# Mutating a minibinder against a DUF1768 domain-containing protein

The starting design is a helical, 93-residue minibinder with no reliably predicted position on its target, a DUF1768 domain-containing protein. All structures and outcomes here come from comparing computer predictions, and none is measured.

Target sequence: MYKVEPDAIVAFRGAYRFLSNFWPAEVEIDGVVYPTTEHAFQAQKTLSERWRRYIARQNSPGLAKKVGRDLELREDWEEVKLDVMMGTLAIKFGIHEDLGDKLLATGRRQLVEGNRWGDTFWGCVQRKGIWVGENHLGRTLMRIRSLLRNEREIGSK

Starting design: DEDKIKAILKRFEEKAIKAAQVLLKQGKTPMQISHVLEELIEVIPDELADVVENSDDGMSEEEVAKRAKELLELLHDIAQEILAEERKKFLAQ

Modelled complex:
């Protein structure tokens, strides 16, 4: 069971869709520019520069995800995937000042990637009023929010 | 219930075609149009999940979630097919 606070943001839709990896936000990693963090995340599943550039050219994050699903995974993928998500999202919210501002505007509210398709690693699923999952995407976003808040306080001094 | 699923998909298709036509006329890129079509998808997933959950008594919660994920992925595929077809029509004018 994942404890969800009453004021949590549990759906990355509408005003909160910018929290989704599908949101348009260019990120550059190792010399390749990706249109969304979904493109970037899927590309990091392989060490092949050719496949990474192919994924970067996909016209939508959904197509990038489809290509990524069929990749032969790098041997260390399960060990690095959390760090990859953290690094990718840190670039998104650090480089795009407007998105960083929106992330900070969520205050201290809990961020939960609620979903109906069964992703209990990156998000949570609500079953009979109970949230199940590890919410690694939400946890990563909350950590980046905290780091960004601290960085801007230091930089303002 | 396949009839309810078909109705949901048809409503999405109609809205997506209209949006693609308007945005193509405005000179938007495929990526910009895809973003708008993805936003149209965001309001449908709960309806599809509800229909799948109610349509098969023999499925576990995990199997229902997997089927809902497959239908959501179908919506994304449909969006890209619509964009490609409407762009083809627009460029042929």

Each round mutates the binder's best version so far, called the baseline.

## Round 1

What does D50->W do in helix 2?

It gives a predicted loss and is dropped. A small acid becomes a bulky aromatic, but neither version has a dependable pose, so contacts cannot explain why.

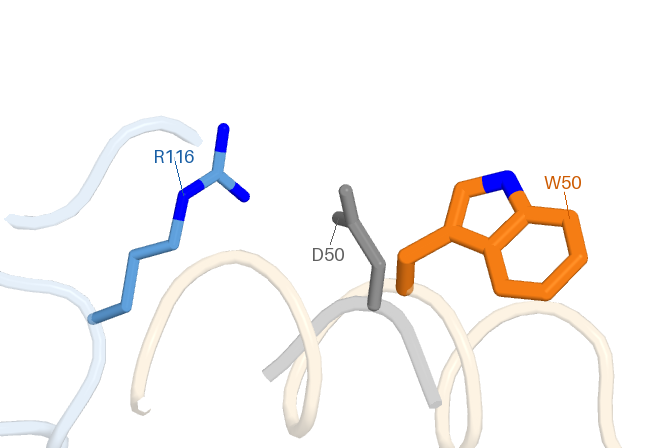
D50->W near target R116, with the old side chain gray, the new one orange and the target blue. In every panel, a dashed line is a polar contact in that particular model; the text counts only contacts that most of the models share.

## Round 2

How does A65->F fare in helix 3?

The result is a predicted loss, so A65 stays. Phenylalanine may need more room than this position offers, though the binder's placement is too uncertain to tell.

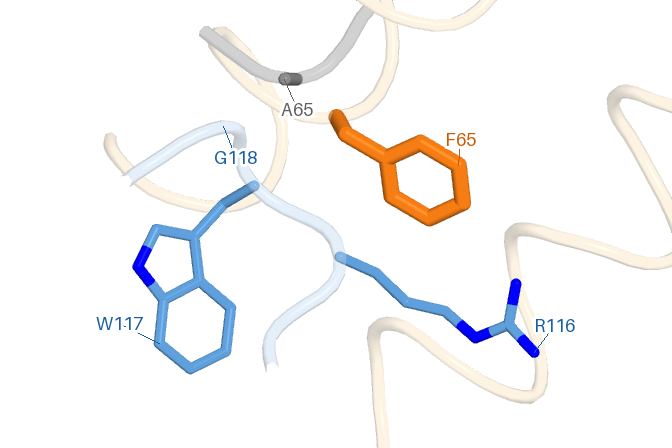
A65->F with target R116, W117 and G118.

## Round 3

What follows from D50->N in helix 2?

A predicted loss follows, and D50 is retained. Asparagine keeps roughly the shape of aspartate without its charge. Since tryptophan also loses, the charge may matter, although no reliable pose supports that inference.

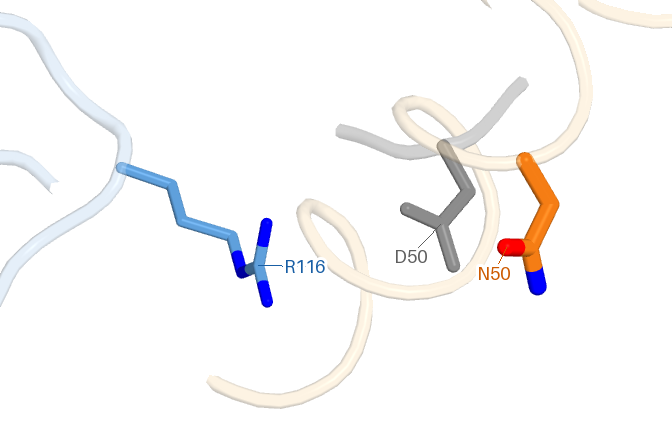
D50->N beside target R116.

## Round 4

How does the design respond to M31->H in helix 2?

It shows a predicted loss, and the baseline stands. A flexible, hydrophobic side chain becomes a more polar ring, with the docking unresolved before and after.

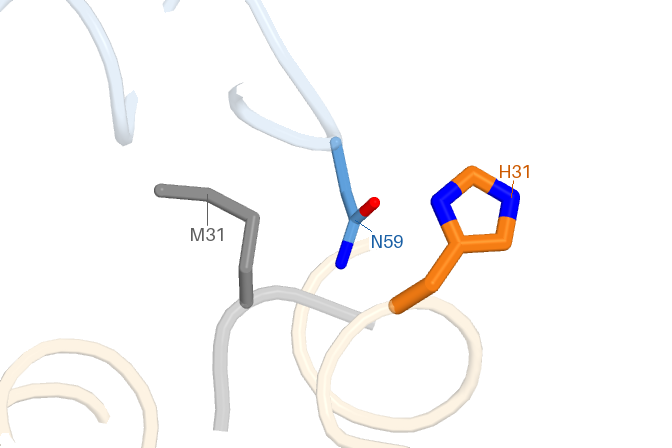
M31->H near target N59, with the old binder laid onto the new pose.

## Round 5

What is the effect of E73->I in helix 3?

This is a predicted loss, so E73 remains. The mutation trades an acid for a branched hydrocarbon, but there are no trustworthy contacts to interpret.

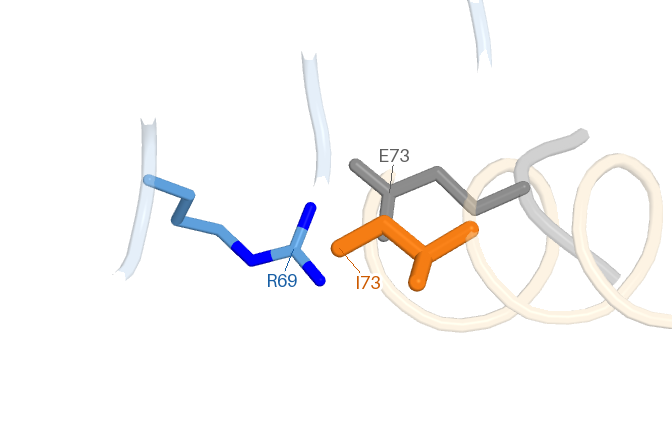
E73->I beside target R69.

## Round 6

What happens when E38->H in helix 2, M59->K in a loop and Q80->D in helix 3 come together?

The prediction is essentially unchanged, and none is kept. Unlike the baseline, this variant has contacts that can be read. Binder D80 hydrogen-bonds to target S60 and rests against target L63, binder H38 grazes that same serine, and binder K59 finds no lasting partner. These contacts bring no net advantage.

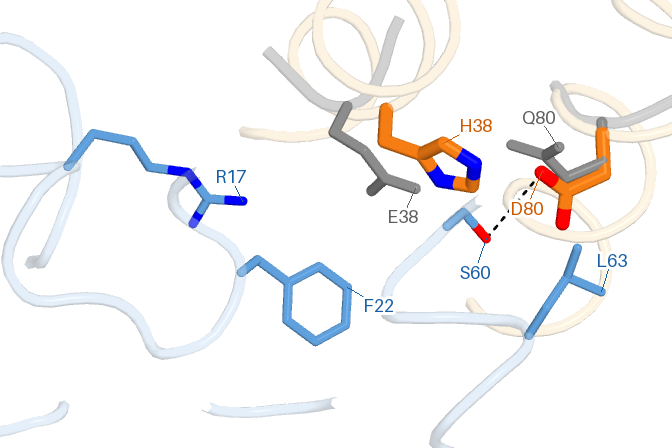
E38->H and Q80->D with target R17, F22, S60 and L63.

## Round 7

Where does D77->E in helix 3 leave the design?

It stays about level in the prediction, so D77 is retained. The longer acid forms a salt bridge with target K66, but the baseline's uncertain pose leaves open whether that pairing is new.

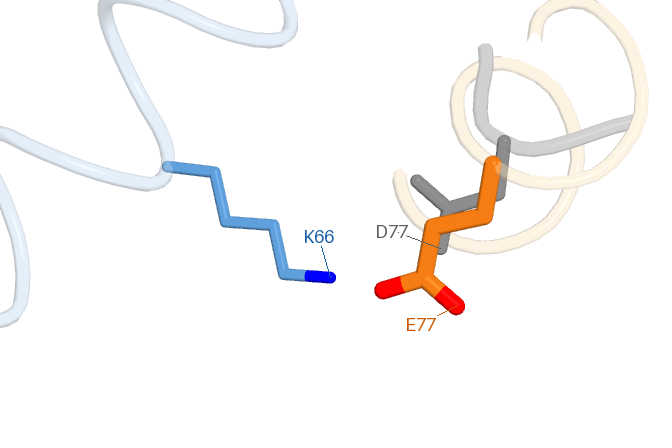
D77->E beside target K66.

## Round 8

What comes of E61->T in helix 3?

The mutation brings a predicted loss and is discarded. Threonine removes a charge and is less suited to helices. Either could matter, and neither version docks clearly enough to decide.

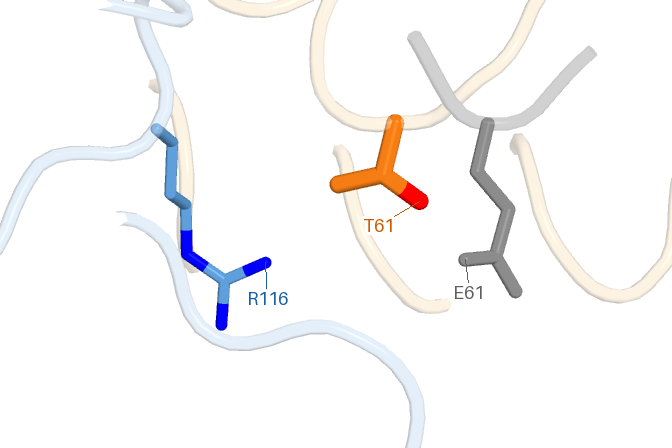
E61->T near target R116, with the old binder laid onto the new pose.

## Round 9

How does K69->E in helix 3 compare with the baseline?

The two are predicted to be about equal, and K69 stays. Reversing the charge appears tolerated, at least while the binder lacks a settled position.

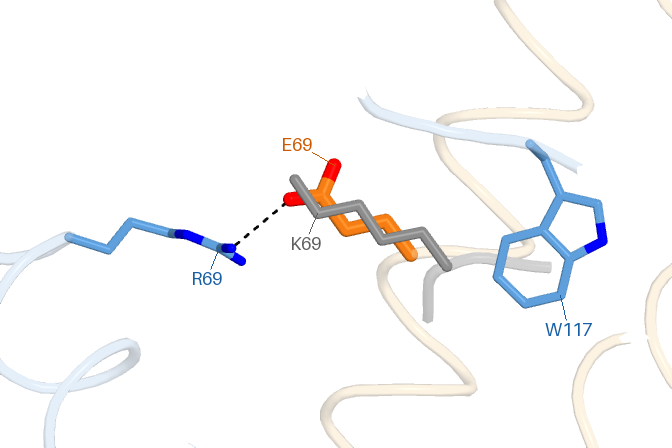
K69->E with target R69 and W117.

## Round 10

What does K69->P do at the same position?

It produces a predicted loss and is set aside. The pose remains uncertain. Because glutamate is tolerated here, the likelier cause is the backbone: proline lacks the amide hydrogen that a helix uses for hydrogen bonding.

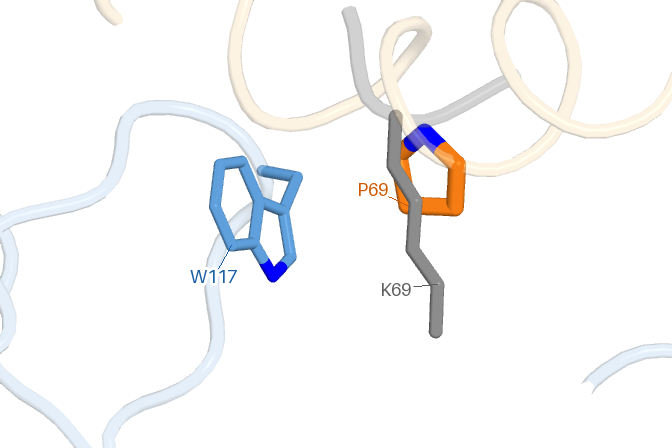
K69->P near target W117.

## Round 11

How does P45->E fare in helix 2?

It delivers a large predicted gain and becomes the baseline. Where the proline version has no dependable placement, binder E45 forms a salt bridge with target R13 and lies against target W117.

Glutamate suits this pair, offering a carboxylate to the arginine and a short hydrocarbon stretch to the indole ring. Removing proline may also make helix 2 more regular, and this round cannot separate the two effects.

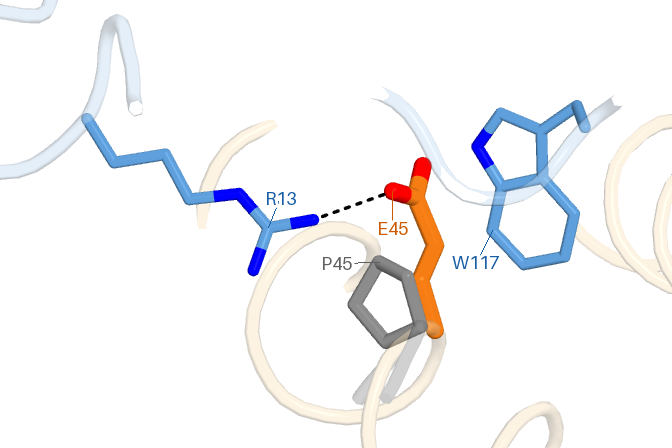
P45->E with target R13 and W117.

## Round 12

What is the combined effect of M31->I and E42->D in helix 2 and Q80->N in helix 3?

Together they give a predicted gain, and all three are carried forward. Binder I31 keeps methionine's contacts with target P35 and N59 and adds target P24, whose ring suits a hydrophobic partner. Binder D42 preserves the salt bridge to target R17 while its packing shifts from that arginine to target R13. Binder N80 still touches target L63 and adds a hydrogen bond to target S60.

Nearby, target R17 gives up its packing and salt bridge with binder E39 and gains a salt bridge and a backbone hydrogen bond with binder E38. No single mutation can be credited.

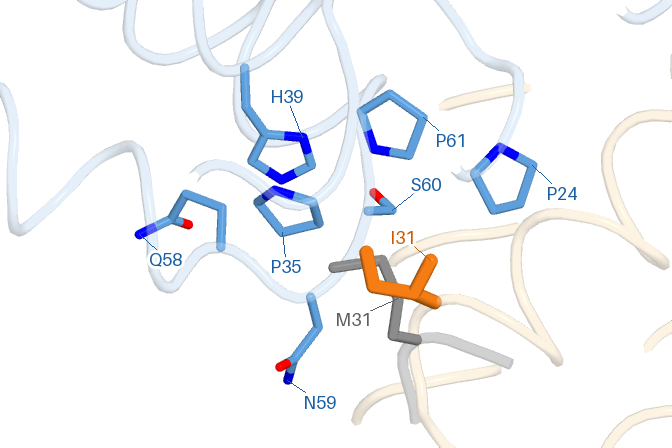
M31->I among target residues including P24, P35, N59 and S60.

## Round 13

What follows from H35->N in helix 2?

The outcome is a predicted gain, and N35 joins the baseline. Like histidine, asparagine sits against target W23 and P24, but it also hydrogen-bonds to target R17. That arginine regains packing with binder E39 and loses its salt bridge and backbone hydrogen bond with binder E38. A compact amide seems to fit here because it can accept a hydrogen bond while staying close to the rings.

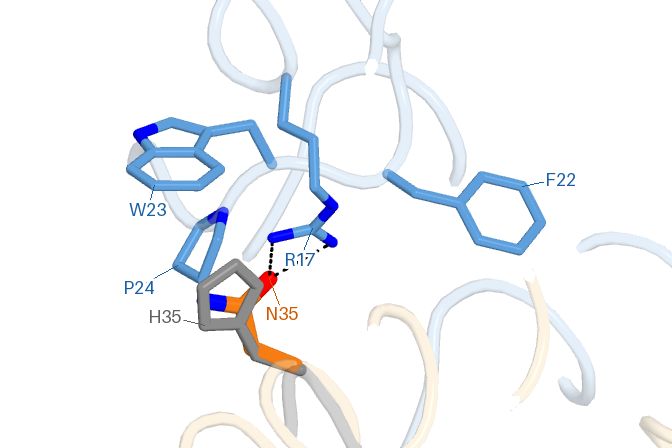
H35->N with target R17, F22, W23 and P24.

## Round 14

How does the design respond to I31->P in helix 2 with A65->L and A68->V in helix 3?

It suffers a large predicted loss, and all three are rejected. Binder I31 nestles among target P24, P35, N59 and S60, whereas proline only brushes N59. Binder D42 also loses its salt bridge and backbone hydrogen bond to target R13.

In helix 3, the alanines' glancing contacts give way to firmer ones, with L65 against target W117 and G118, and V68 against target R116. Lost packing at position 31 is a plausible cause, but the added bulk could also shift the binder.

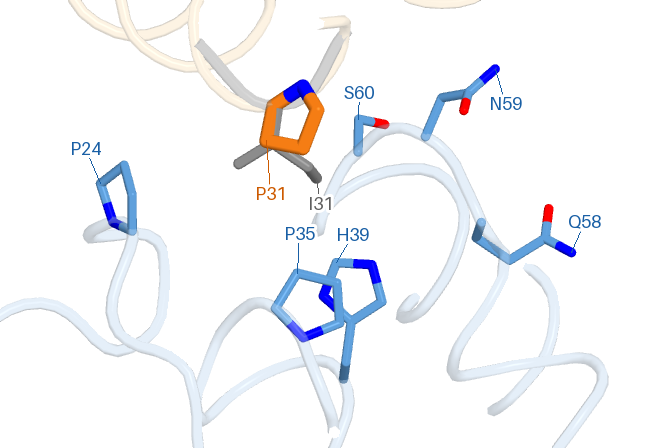
I31->P among target residues including P24, P35, N59 and S60.

## Round 15

What comes of S34->P in helix 2?

A large predicted loss results, so S34 stays. Both residues touch target S60, but contacts disappear along the helix: binder I31 no longer packs with target N59, nor binder E39 with target R17, and binder D42 loses its backbone hydrogen bond to target R13. That spread suggests proline distorts the helix carrying them.

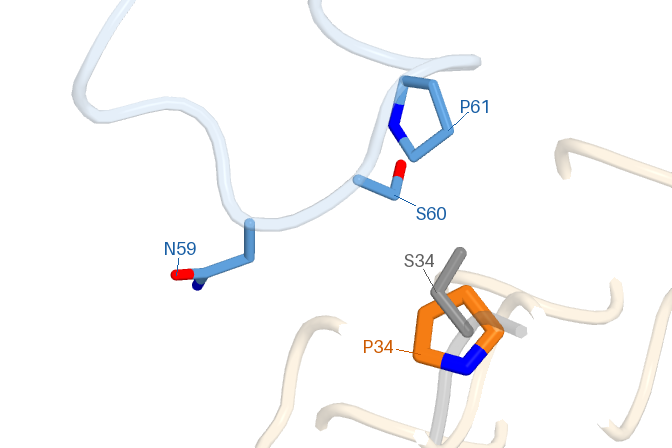
S34->P with target N59, S60 and P61.

## Round 16

What does D46->F do in helix 2?

It causes a predicted loss and is dropped. Aspartate forms salt bridges with target R13 and R116, while phenylalanine merely leans on R116. Binder D42 also loses its salt bridge to target R13. A nonpolar ring seems a poor substitute for a polar partner between these arginines.

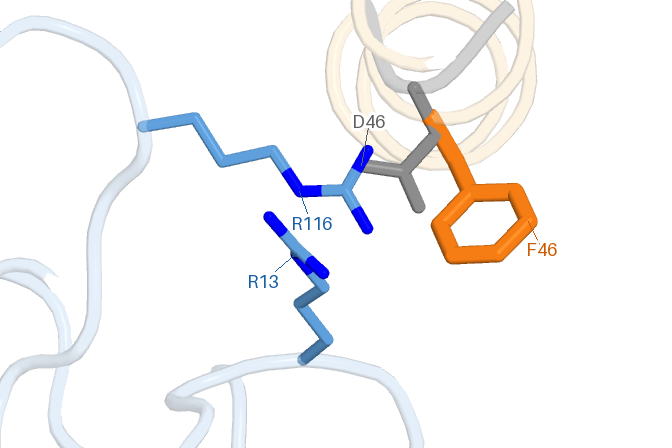
D46->F with target R13 and R116.

## Round 17

How does D46->N compare with the baseline?

The prediction barely moves, and D46 is retained. The salt bridges to target R13 and R116 give way to a hydrogen bond with R116. Taken with the phenylalanine result, this suggests that a small polar side chain matters more here than the charge itself.

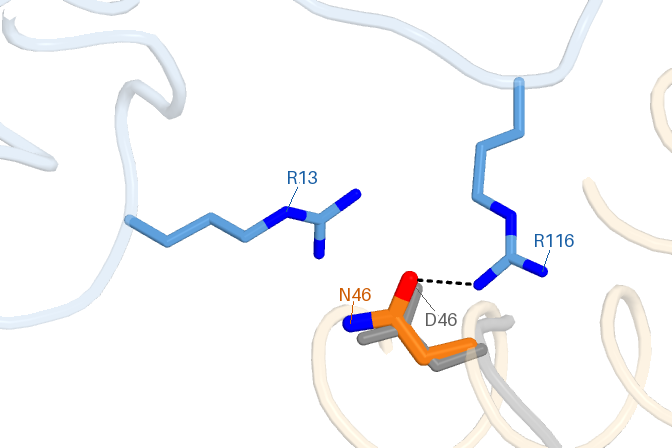
D46->N with target R13 and R116.

## Round 18

What is the effect of N35->L in helix 2?

The predicted loss is large, and N35 stays. Leucine still touches target R17, W23 and P24, but its side chain cannot hydrogen-bond to the arginine. Binder D42 also loses its backbone hydrogen bond to target R13. Histidine and leucine both lack asparagine's bond to target R17 and both fare worse, which points to the value of that polar link.

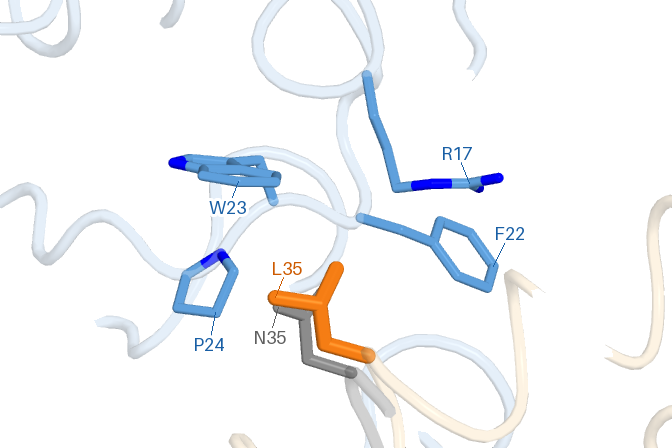
N35->L with target R17, F22, W23 and P24.

## The resulting design

The best design comes from round 13 and carries M31->I, H35->N, E42->D, P45->E and Q80->N. It shows a large predicted gain over the start and has a confidently modelled interface.

Final sequence: DEDKIKAILKRFEEKAIKAAQVLLKQGKTPIQISNVLEELIDVIEDELADVVENSDDGMSEEEVAKRAKELLELLHDIANEILAEERKKFLAQ

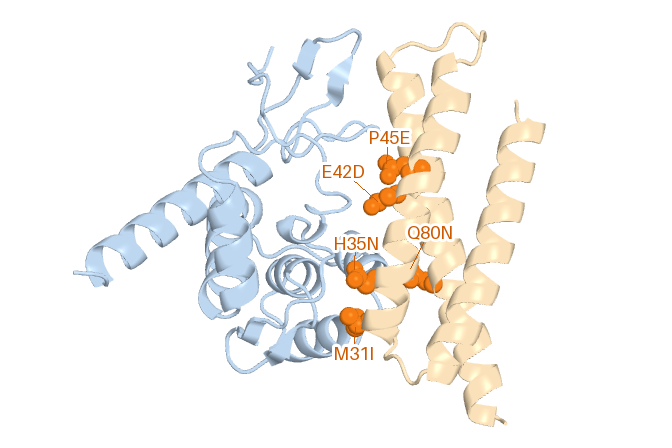
The final complex, with the target pale blue, the binder pale orange and the side chains that differ from the start as orange spheres.

## What this target wants

The predictions favor an acidic face on helix 2 opposite the target's arginines. Binder E39, D42, E45, D46, D50 and E53 form salt bridges across target R13, R17 and R116. Glutamate in place of proline at 45 has the strongest direct support, while position 46 also accepts a small neutral amide.

Earlier in that helix, they favor asparagine at 35, hydrogen-bonded to target R17, and a hydrophobic side chain at 31 against target P24 and P35, although isoleucine's gain is seen only in combination.

On helix 3, binder E61, E73 and D77 pair with target R127, R69 and K66, respectively. Binder K69 and L72 rest on target W117, binder H76 meets target F22, and binder N80 hydrogen-bonds to target S60.

The predictions disfavor proline in these helices, particularly at binder positions 34, 45 and 69, and hydrophobic replacements at 35 or 46. More tentatively, since the evidence comes from uncertain poses or combined mutations, they favor keeping position 65 small and positions 50, 61 and 73 acidic.